# Mutations at the interface of a thioesterase-domain minibinder

The starting design is a 65-residue minibinder that lies against a putative thioesterase domain-containing protein from Gammaproteobacteria.

Target sequence: MEMPFIQVSTAAELEATIHQLIPLSVAMGVTVASFEDDLLTLEAPLAPNINHQMSAFGGSLSALSALAGWGMVQLQIGKMHIVGNTVVGRSEAVFLRPVLKHLICRCRLPNDFAVFQQKLLTRGKSSVLLTTEMVEDGEITMTTSSQFVVRNRHHEPAA

Starting binder sequence: MSEEEERFRREIEKDARSILNDFANLNGGVSRVTVHFRPEDSPFEATVVIDVKSETLSMEIRKKQ

Predicted starting complex, target first:
């Protein structure tokens, strides 16, 4: 199955797009809380994501984290006026503490993002490694490191 | 294996299958997910490699230290 080529420019557009494309995100109650200073924050309530042990499902934590990384890519390429297809390639996650409250996941723009942007513009395809952190009461509960592969719908080779 | 380790294994397997199902539903090309469970309040840790395409997982559980 292939992800569509899309363009989003704002947190509100990203949230609407996530809900339209990914029914799981609606069931989880995912919201895009903010996108400021190249820091993207996604949230979800605990109740629809709770397991029988009164903590969040690992699947919900992983899904929210993947959506945060995906959303960061989509917002950044949208600032470049690119209509793109973004997929998650490989992912690693470290679970440290249970999430017992509201789910909060943050993705910060990496230092090497400009290299990714240049390759996307010149080659029409590029990949980038993004990290996310989930935080509760000032403590990290989970981290991820995921590779995102992006293709530009309207790439034209440089002259 | 101790009852505590076996309970840890069952909990991790449940979480890992939840992760597999959610990535299958997110879909878009995810082929492999590596998850490290290192809960601070447990004497155990685990590494799970999830192959999303074949819907299989492998798990290694270790005592911390």
């Amino acid at each position: 199955m292939e992800m569509p080529f899309i363009q989003v420019s704002t947190a509100a557009e990203l949230e609407a797009t996530i809900h339209q494309l990914i029914p799981l995100s609606v069931a989880m109650g995912v919201t895009v809380a903010s996108f400021e200073d190249d820091l993207l924050t996604l949230e979800a309530p605990l109740a629809p994501n709770i397991n029988h042990q009164m903590s969040a499902f690992g699947g919900s934590l992983s899904a929210l984290s993947a959506l945060a990384g995906w959303g960061m890519v989509q917002l950044q390429i949208g600032k470049m006026h690119i209509v793109g297809n973004t997929v998650v390639g490989r992912s690693e996650a470290v679970f440290l503490r249970p999430v017992l409250k509201h789910l909060i996941c943050r993705c910060r723009l990496p230092n090497d993002f400009a290299v990714f942007q240049q390759k996307l513009l010149t080659r029409g395809k590029s990949s980038v490694l993004l990290t996310t952190e989930m935080v509760e009461d000032g403590e990290i509960t989970m981290t991820t490191s995921s590779q995102f592969v992006v293709r530009n719908r309207h790439h034209e080779p440089a002259a | 294996m101790s009852e505590e380790e076996e309970r840890f294994r069952r909990e991790i397997e449940k979480d890992a299958r939840s992760i597999l199902n959610d990535f299958a539903n997110l879909n878009g090309g995810v082929s492999r997910v590596t998850v490290h469970f290192r809960p601070e309040d447990s004497p155990f840790e685990a590494t799970v490699v999830i192959d999303v395409k074949s819907e299989t997982l492998s798990m290694e559980i270790r005592k911390k230290q």

The binder's first helix rests on the target's Leu24 and the helix running through Gly58 to Leu67. A loop leads into the binder's first strand, which pairs with the target's strand at Ser91, Ala93 and Phe95. Just beyond, binder Glu40 forms a salt bridge with target Arg97.

All structures and changes in binding described here are computed, and none has been checked by experiment. Each variant mutates the best design so far, called the reference, and is compared with it.

## 1. Position 28

Mutating glycine 28 to leucine is predicted to be highly advantageous. The glycine, in the binder's loop, hardly reaches the target. Leucine packs against target Ile22, Ala66, Trp70 and Val88 and forms a backbone hydrogen bond with Val88. Covering this hydrophobic patch probably accounts for the gain, and the variant becomes the reference.

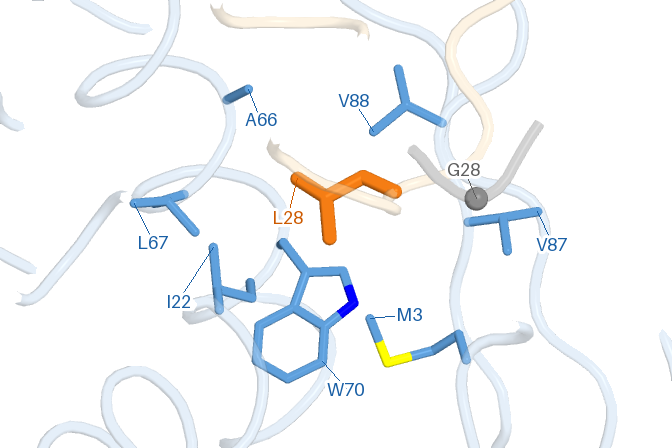
Glycine 28 to leucine near target Ile22, Ala66, Trp70 and Val88, with the old side chain gray, the new one orange and target residues blue. Each close-up shows one of several predicted models, with close polar atoms joined by dashes; a bond that most other predictions lack is treated as absent in the text.

## 2. Positions 11 and 19

Glutamate 11 to aspartate with isoleucine 19 to valine is predicted to be tolerated. Both shorten helix side chains. Aspartate loses the hydrogen bond to target Gln53, while valine gives up target Phe95 but still covers Gly58, Gly59 and Ser62. The lost contacts appear dispensable, and the reference stands.

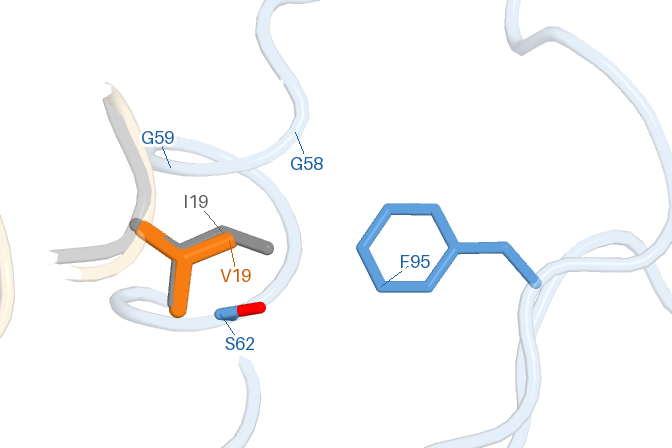
Isoleucine 19 to valine beside target Gly58, Gly59, Ser62 and Phe95.

## 3. Positions 27 and 40

Together, asparagine 27 to glycine and glutamate 40 to aspartate are predicted to be severely damaging. No reliable bound structure emerges. In the reference, binder Asn27 only grazes the target, whereas Glu40 pairs with target Arg97. A shorter acid might not reach that arginine, although glycine could also loosen its own loop.

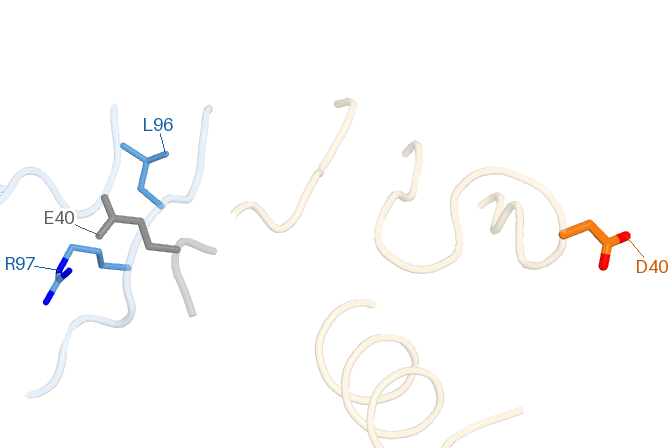
Glutamate 40 to aspartate near target Leu96 and Arg97, with the variant superimposed on the reference pose.

## 4. Positions 36 and 40

Histidine 36 to lysine, combined with glutamate 40 to serine, is predicted to be strongly damaging. Backbone hydrogen bonds survive at both sites. However, lysine loses the histidine's hydrogen bond and packing with target Glu92, and neutral serine cannot keep the salt bridge to target Arg97. Either loss could be responsible.

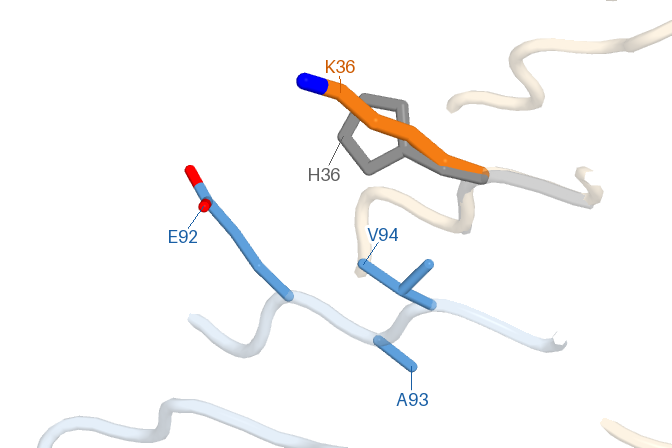
Histidine 36 to lysine beside target Glu92, Ala93 and Val94.

## 5. Positions 28 and 38

Changing leucine 28 to phenylalanine and arginine 38 to phenylalanine is predicted to be very damaging. Binder Phe28 keeps the leucine's partners and adds target Met3 and Leu67, while Phe38 gains target Leu96. Binder His36, though, disengages from target Glu92. The added bulk may disturb the fit, but the contacts give no clear explanation.

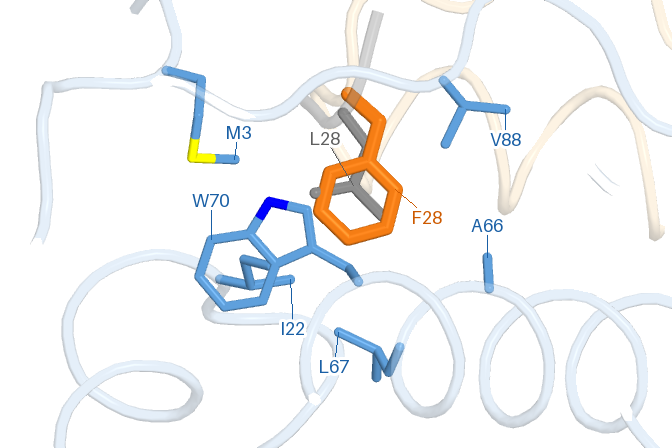
Leucine 28 to phenylalanine among target Met3, Ile22, Ala66, Leu67, Trp70 and Val88.

## 6. Positions 22 and 36

The pairing of aspartate 22 to proline with histidine 36 to arginine is predicted to be highly damaging. Proline loses contact with target Leu24 and the hydrogen bond to Ser60's backbone. Lacking an amide hydrogen, it may distort the helix, consistent with binder Ile19 and Phe23 losing target Ser62 and Ala66, respectively. Arginine, like lysine before it, fails to engage target Glu92 despite its complementary charge.

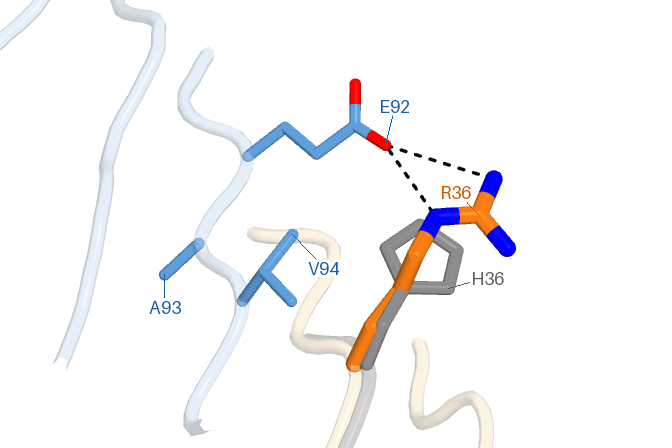
Histidine 36 to arginine beside target Glu92, Ala93 and Val94.

## 7. Positions 28 and 38

For leucine 28 to tyrosine with arginine 38 to lysine, the predicted effect is severely damaging. Tyrosine reaches target Leu67 but abandons Trp70 and Val88, backbone bond included, and binder Arg32 unpairs from target Ser91. Lysine keeps the backbone bond to target Phe95 and adds packing on Val94. The large, polar-tipped ring is therefore the likelier cause.

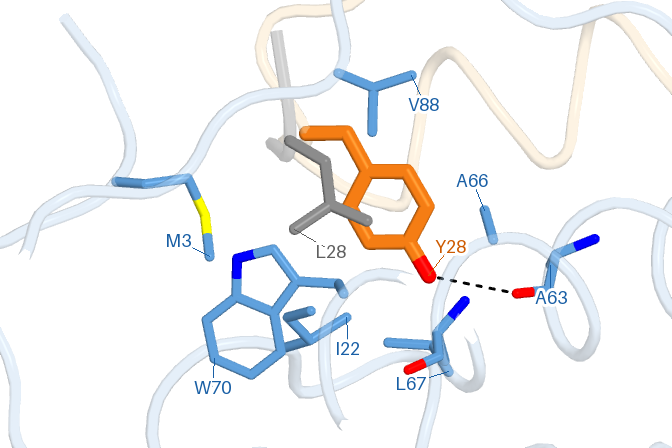
Leucine 28 to tyrosine near target Ile22, Ala66, Leu67, Trp70 and Val88.

## 8. Positions 15 and 29

Aspartate 15 to glutamate plus glycine 29 to threonine is predicted to be strongly damaging. The variant cannot be placed on the target with confidence. In the reference, binder Asp15 hydrogen-bonds to the backbone of target Gly58, and Gly29 skims target Val87 to Gly89. A longer acid could misalign that bond, or threonine could crowd the loop.

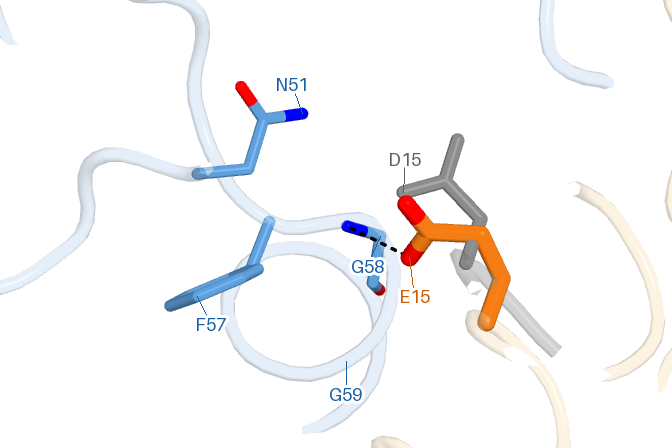
Aspartate 15 to glutamate near target Asn51, Phe57, Gly58 and Gly59.

## 9. Position 34

Threonine 34 to isoleucine is predicted to be tolerated. This strand position keeps its backbone bonds to target Ser91 and Ala93 and gains packing against Glu92. Both residues are β-branched and suit a strand, and the pairing seems to matter more than the side chain. The reference is unchanged.

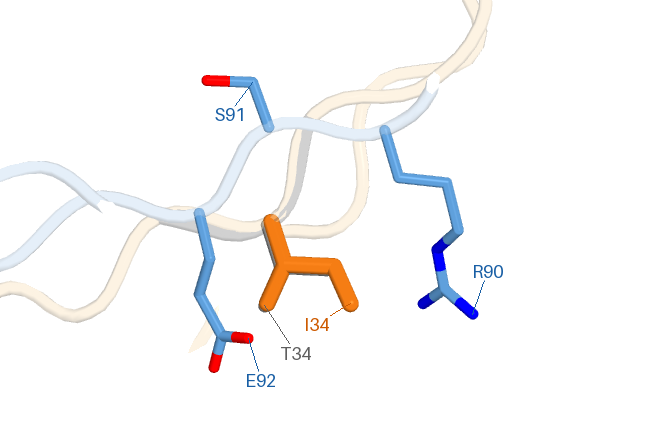
Threonine 34 to isoleucine opposite target Arg90, Ser91 and Glu92.

## 10. Positions 15 and 19

Mutating aspartate 15 to proline and isoleucine 19 to serine is predicted to be very damaging. Proline lies against target Ser55 and Phe57, without the hydrogen bond to Gly58. Serine retains almost none of the isoleucine's packing, and binder Val35 leaves target Phe95. A disturbed helix and lost nonpolar cover may both contribute.

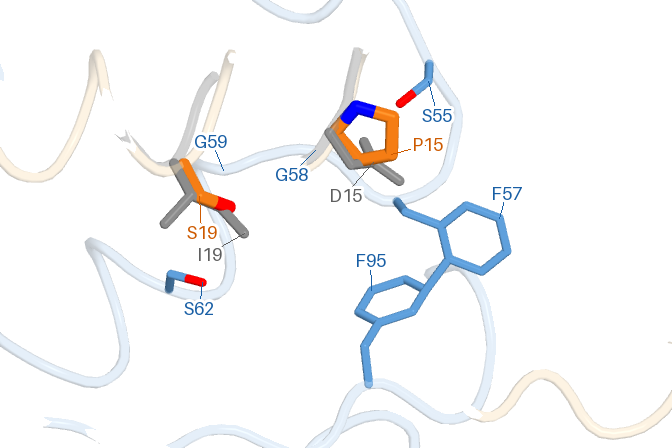
Isoleucine 19 to serine and aspartate 15 to proline near target Ser55, Phe57, Gly58, Ser62 and Phe95.

## 11. Positions 32 and 38

Arginine 32 to tyrosine with arginine 38 to glutamine is predicted to be tolerated, leaving the reference in place. The positions keep their backbone bonds to target Ser91 and Phe95, respectively, and glutamine adds packing on Val94. Neither arginine had a salt bridge to the target, which may explain why both can be replaced.

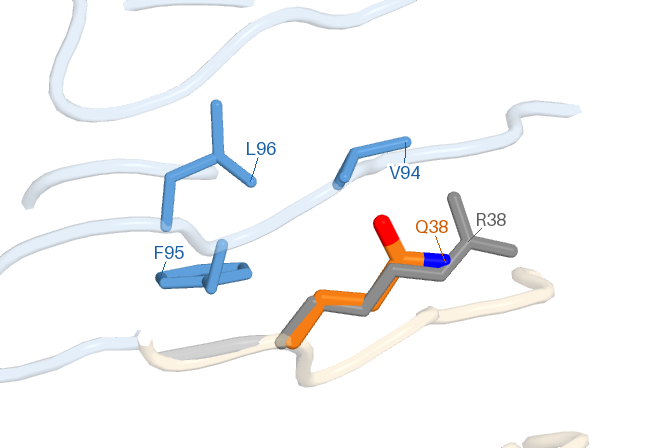
Arginine 38 to glutamine beside target Val94, Phe95 and Leu96.

## 12. Positions 22 and 39

Aspartate 22 to asparagine together with proline 39 to leucine is predicted to be advantageous. Asparagine keeps the packing on target Leu24 and Gly59, and its hydrogen bond moves from the backbone of Ser60 to that of Gly59. Leucine packs against target Phe95, Leu96 and Arg97, where proline made only glancing contact. Removing a partly buried charge or adding nonpolar contact could each help. Both mutations enter the new reference.

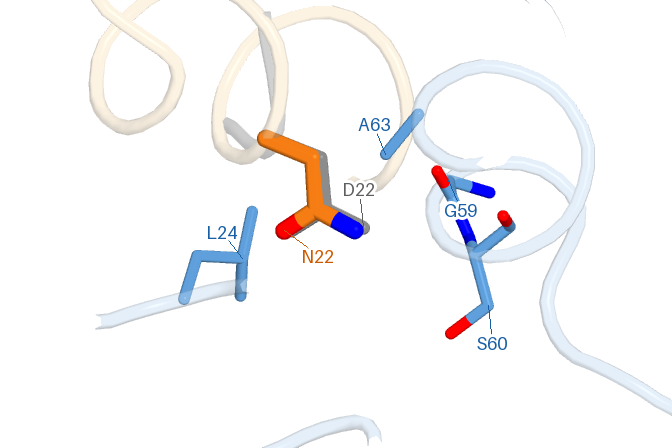
Aspartate 22 to asparagine near target Leu24, Gly59, Ser60 and Ala63.

## 13. Position 27

On its own, asparagine 27 to glycine is predicted to be tolerated. It gives up a hydrogen bond to the backbone of target Met1 at little apparent cost, and is not retained. This points to glutamate 40 to aspartate as the problem in variant 3, although the reference has since changed.

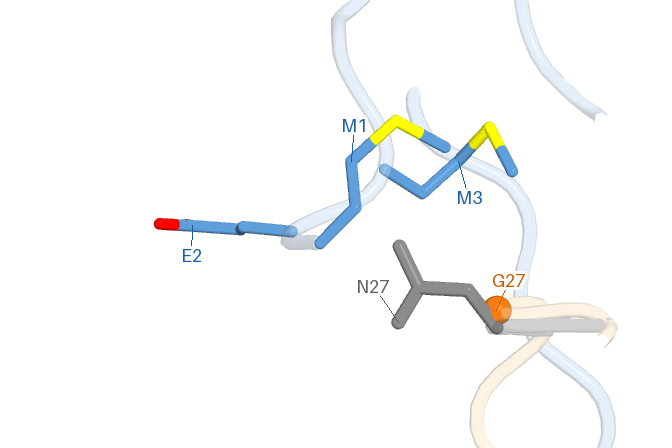
Asparagine 27 to glycine beside target Met1, Glu2 and Met3.

## 14. Position 34

Threonine 34 to tyrosine is also predicted to be tolerated. The ring lies against target Arg90 and Glu92, and the backbone bonds persist. As with isoleucine, extra packing on these polar residues brings no evident benefit, so threonine stays.

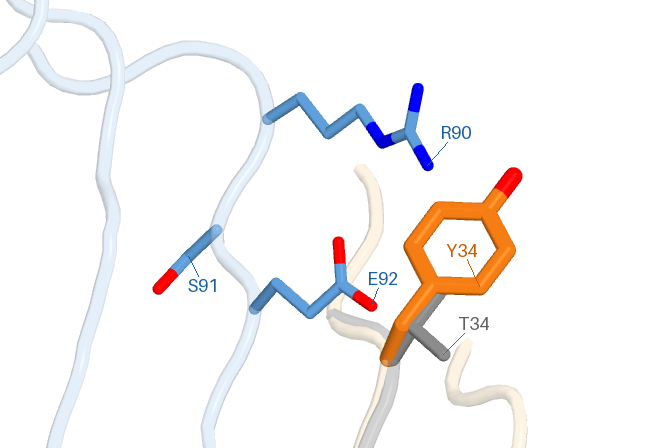
Threonine 34 to tyrosine opposite target Arg90, Ser91 and Glu92.

## 15. Positions 19 and 28

Combining isoleucine 19 to asparagine with leucine 28 to phenylalanine is predicted to be highly damaging. Asparagine trades the isoleucine's broad packing for a hydrogen bond to target Ser62. Phenylalanine again touches more of the target than leucine, but binder Phe23 loses target Ala66 and binder Asn27 loses target Met1. Both polarity at 19 and bulk at 28 recur in poor variants, yet neither is tested alone.

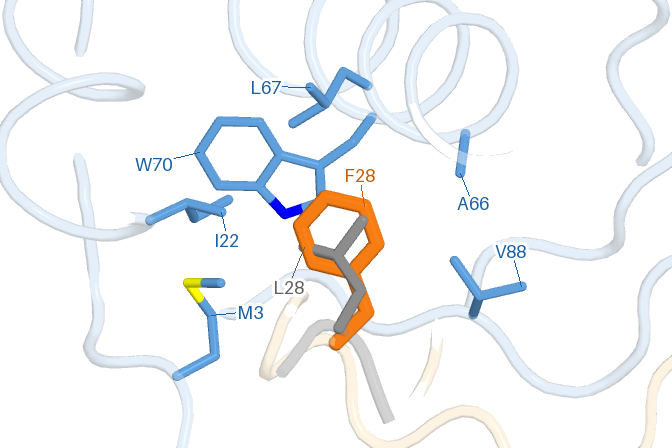
Leucine 28 to phenylalanine surrounded by target Met3, Ile22, Ala66, Leu67, Trp70 and Val88.

## 16. Positions 26 and 27

Leucine 26 to tyrosine with asparagine 27 to methionine is predicted to be damaging. Tyrosine keeps target Leu24, Ala63 and Leu67 and adds Ile22, while methionine replaces the hydrogen bond to target Met1 with packing. Since glycine lost that bond harmlessly, a polar ring at this hydrophobic site may be the cause, though the contacts do not settle it.

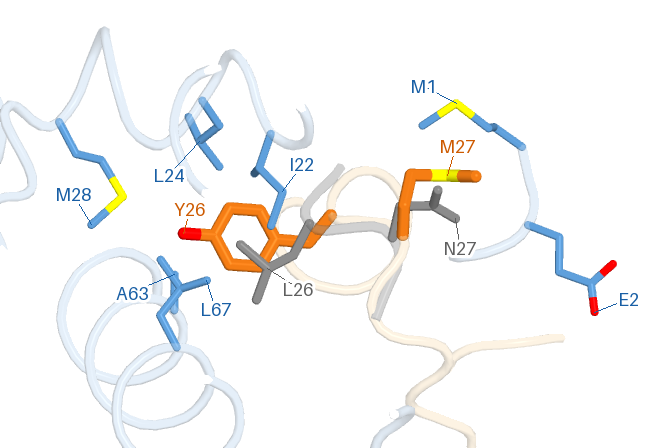
Leucine 26 to tyrosine and asparagine 27 to methionine near target Met1, Ile22, Leu24, Ala63 and Leu67.

## 17. Position 11

Glutamate 11 to aspartate alone is predicted to be tolerated. This time the shorter acid keeps the hydrogen bond to target Gln53. Either length seems adequate, and the reference stands.

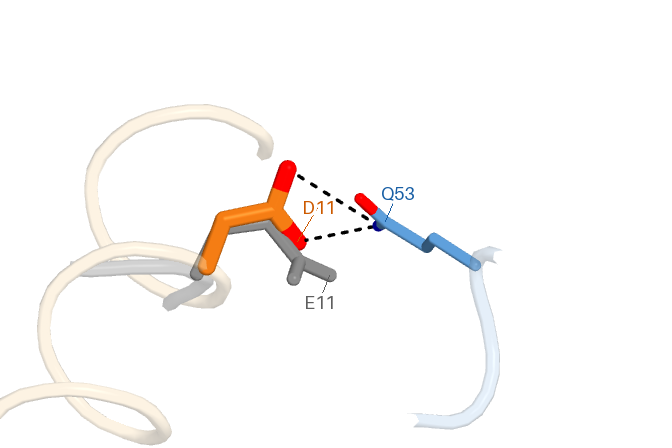
Glutamate 11 to aspartate beside target Gln53.

## What the target asks of a binder

The best design is variant 12, carrying glycine 28 to leucine, aspartate 22 to asparagine and proline 39 to leucine. Its interface is modelled with confidence, and it is predicted to bind far better than the starting design.

Final binder sequence: MSEEEERFRREIEKDARSILNNFANLNLGVSRVTVHFRLEDSPFEATVVIDVKSETLSMEIRKKQ

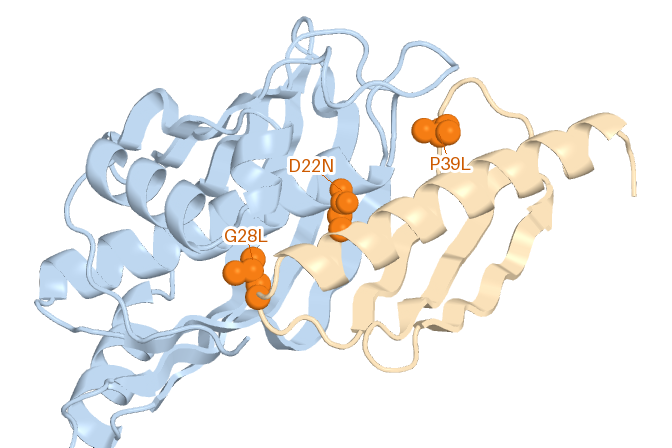
The final complex, with the target pale blue, the binder pale orange and side chains that differ from the start shown as orange spheres.

The predictions favor aliphatic side chains on the target's hydrophobic surface. The clearest case is binder Leu28 against target Ala66, Trp70 and Val88. Alongside it, they favor leucine at binder position 26 and isoleucine or valine at 19. Asn22 and Leu39 are favored as a pair.

They also favor an intact strand pairing along target Ser91 to Phe95, and keeping the polar contacts of binder Asp15, His36 and Glu40 with target Gly58, Glu92 and Arg97, respectively. Binder positions 11, 27, 32, 34 and 38 accept at least some substitutions.

On evidence from paired mutations, the predictions disfavor aromatic rings at binder positions 26 and 28, polar residues at 19, proline in the contacting helix, long basic residues at 36 and shorter side chains at 40.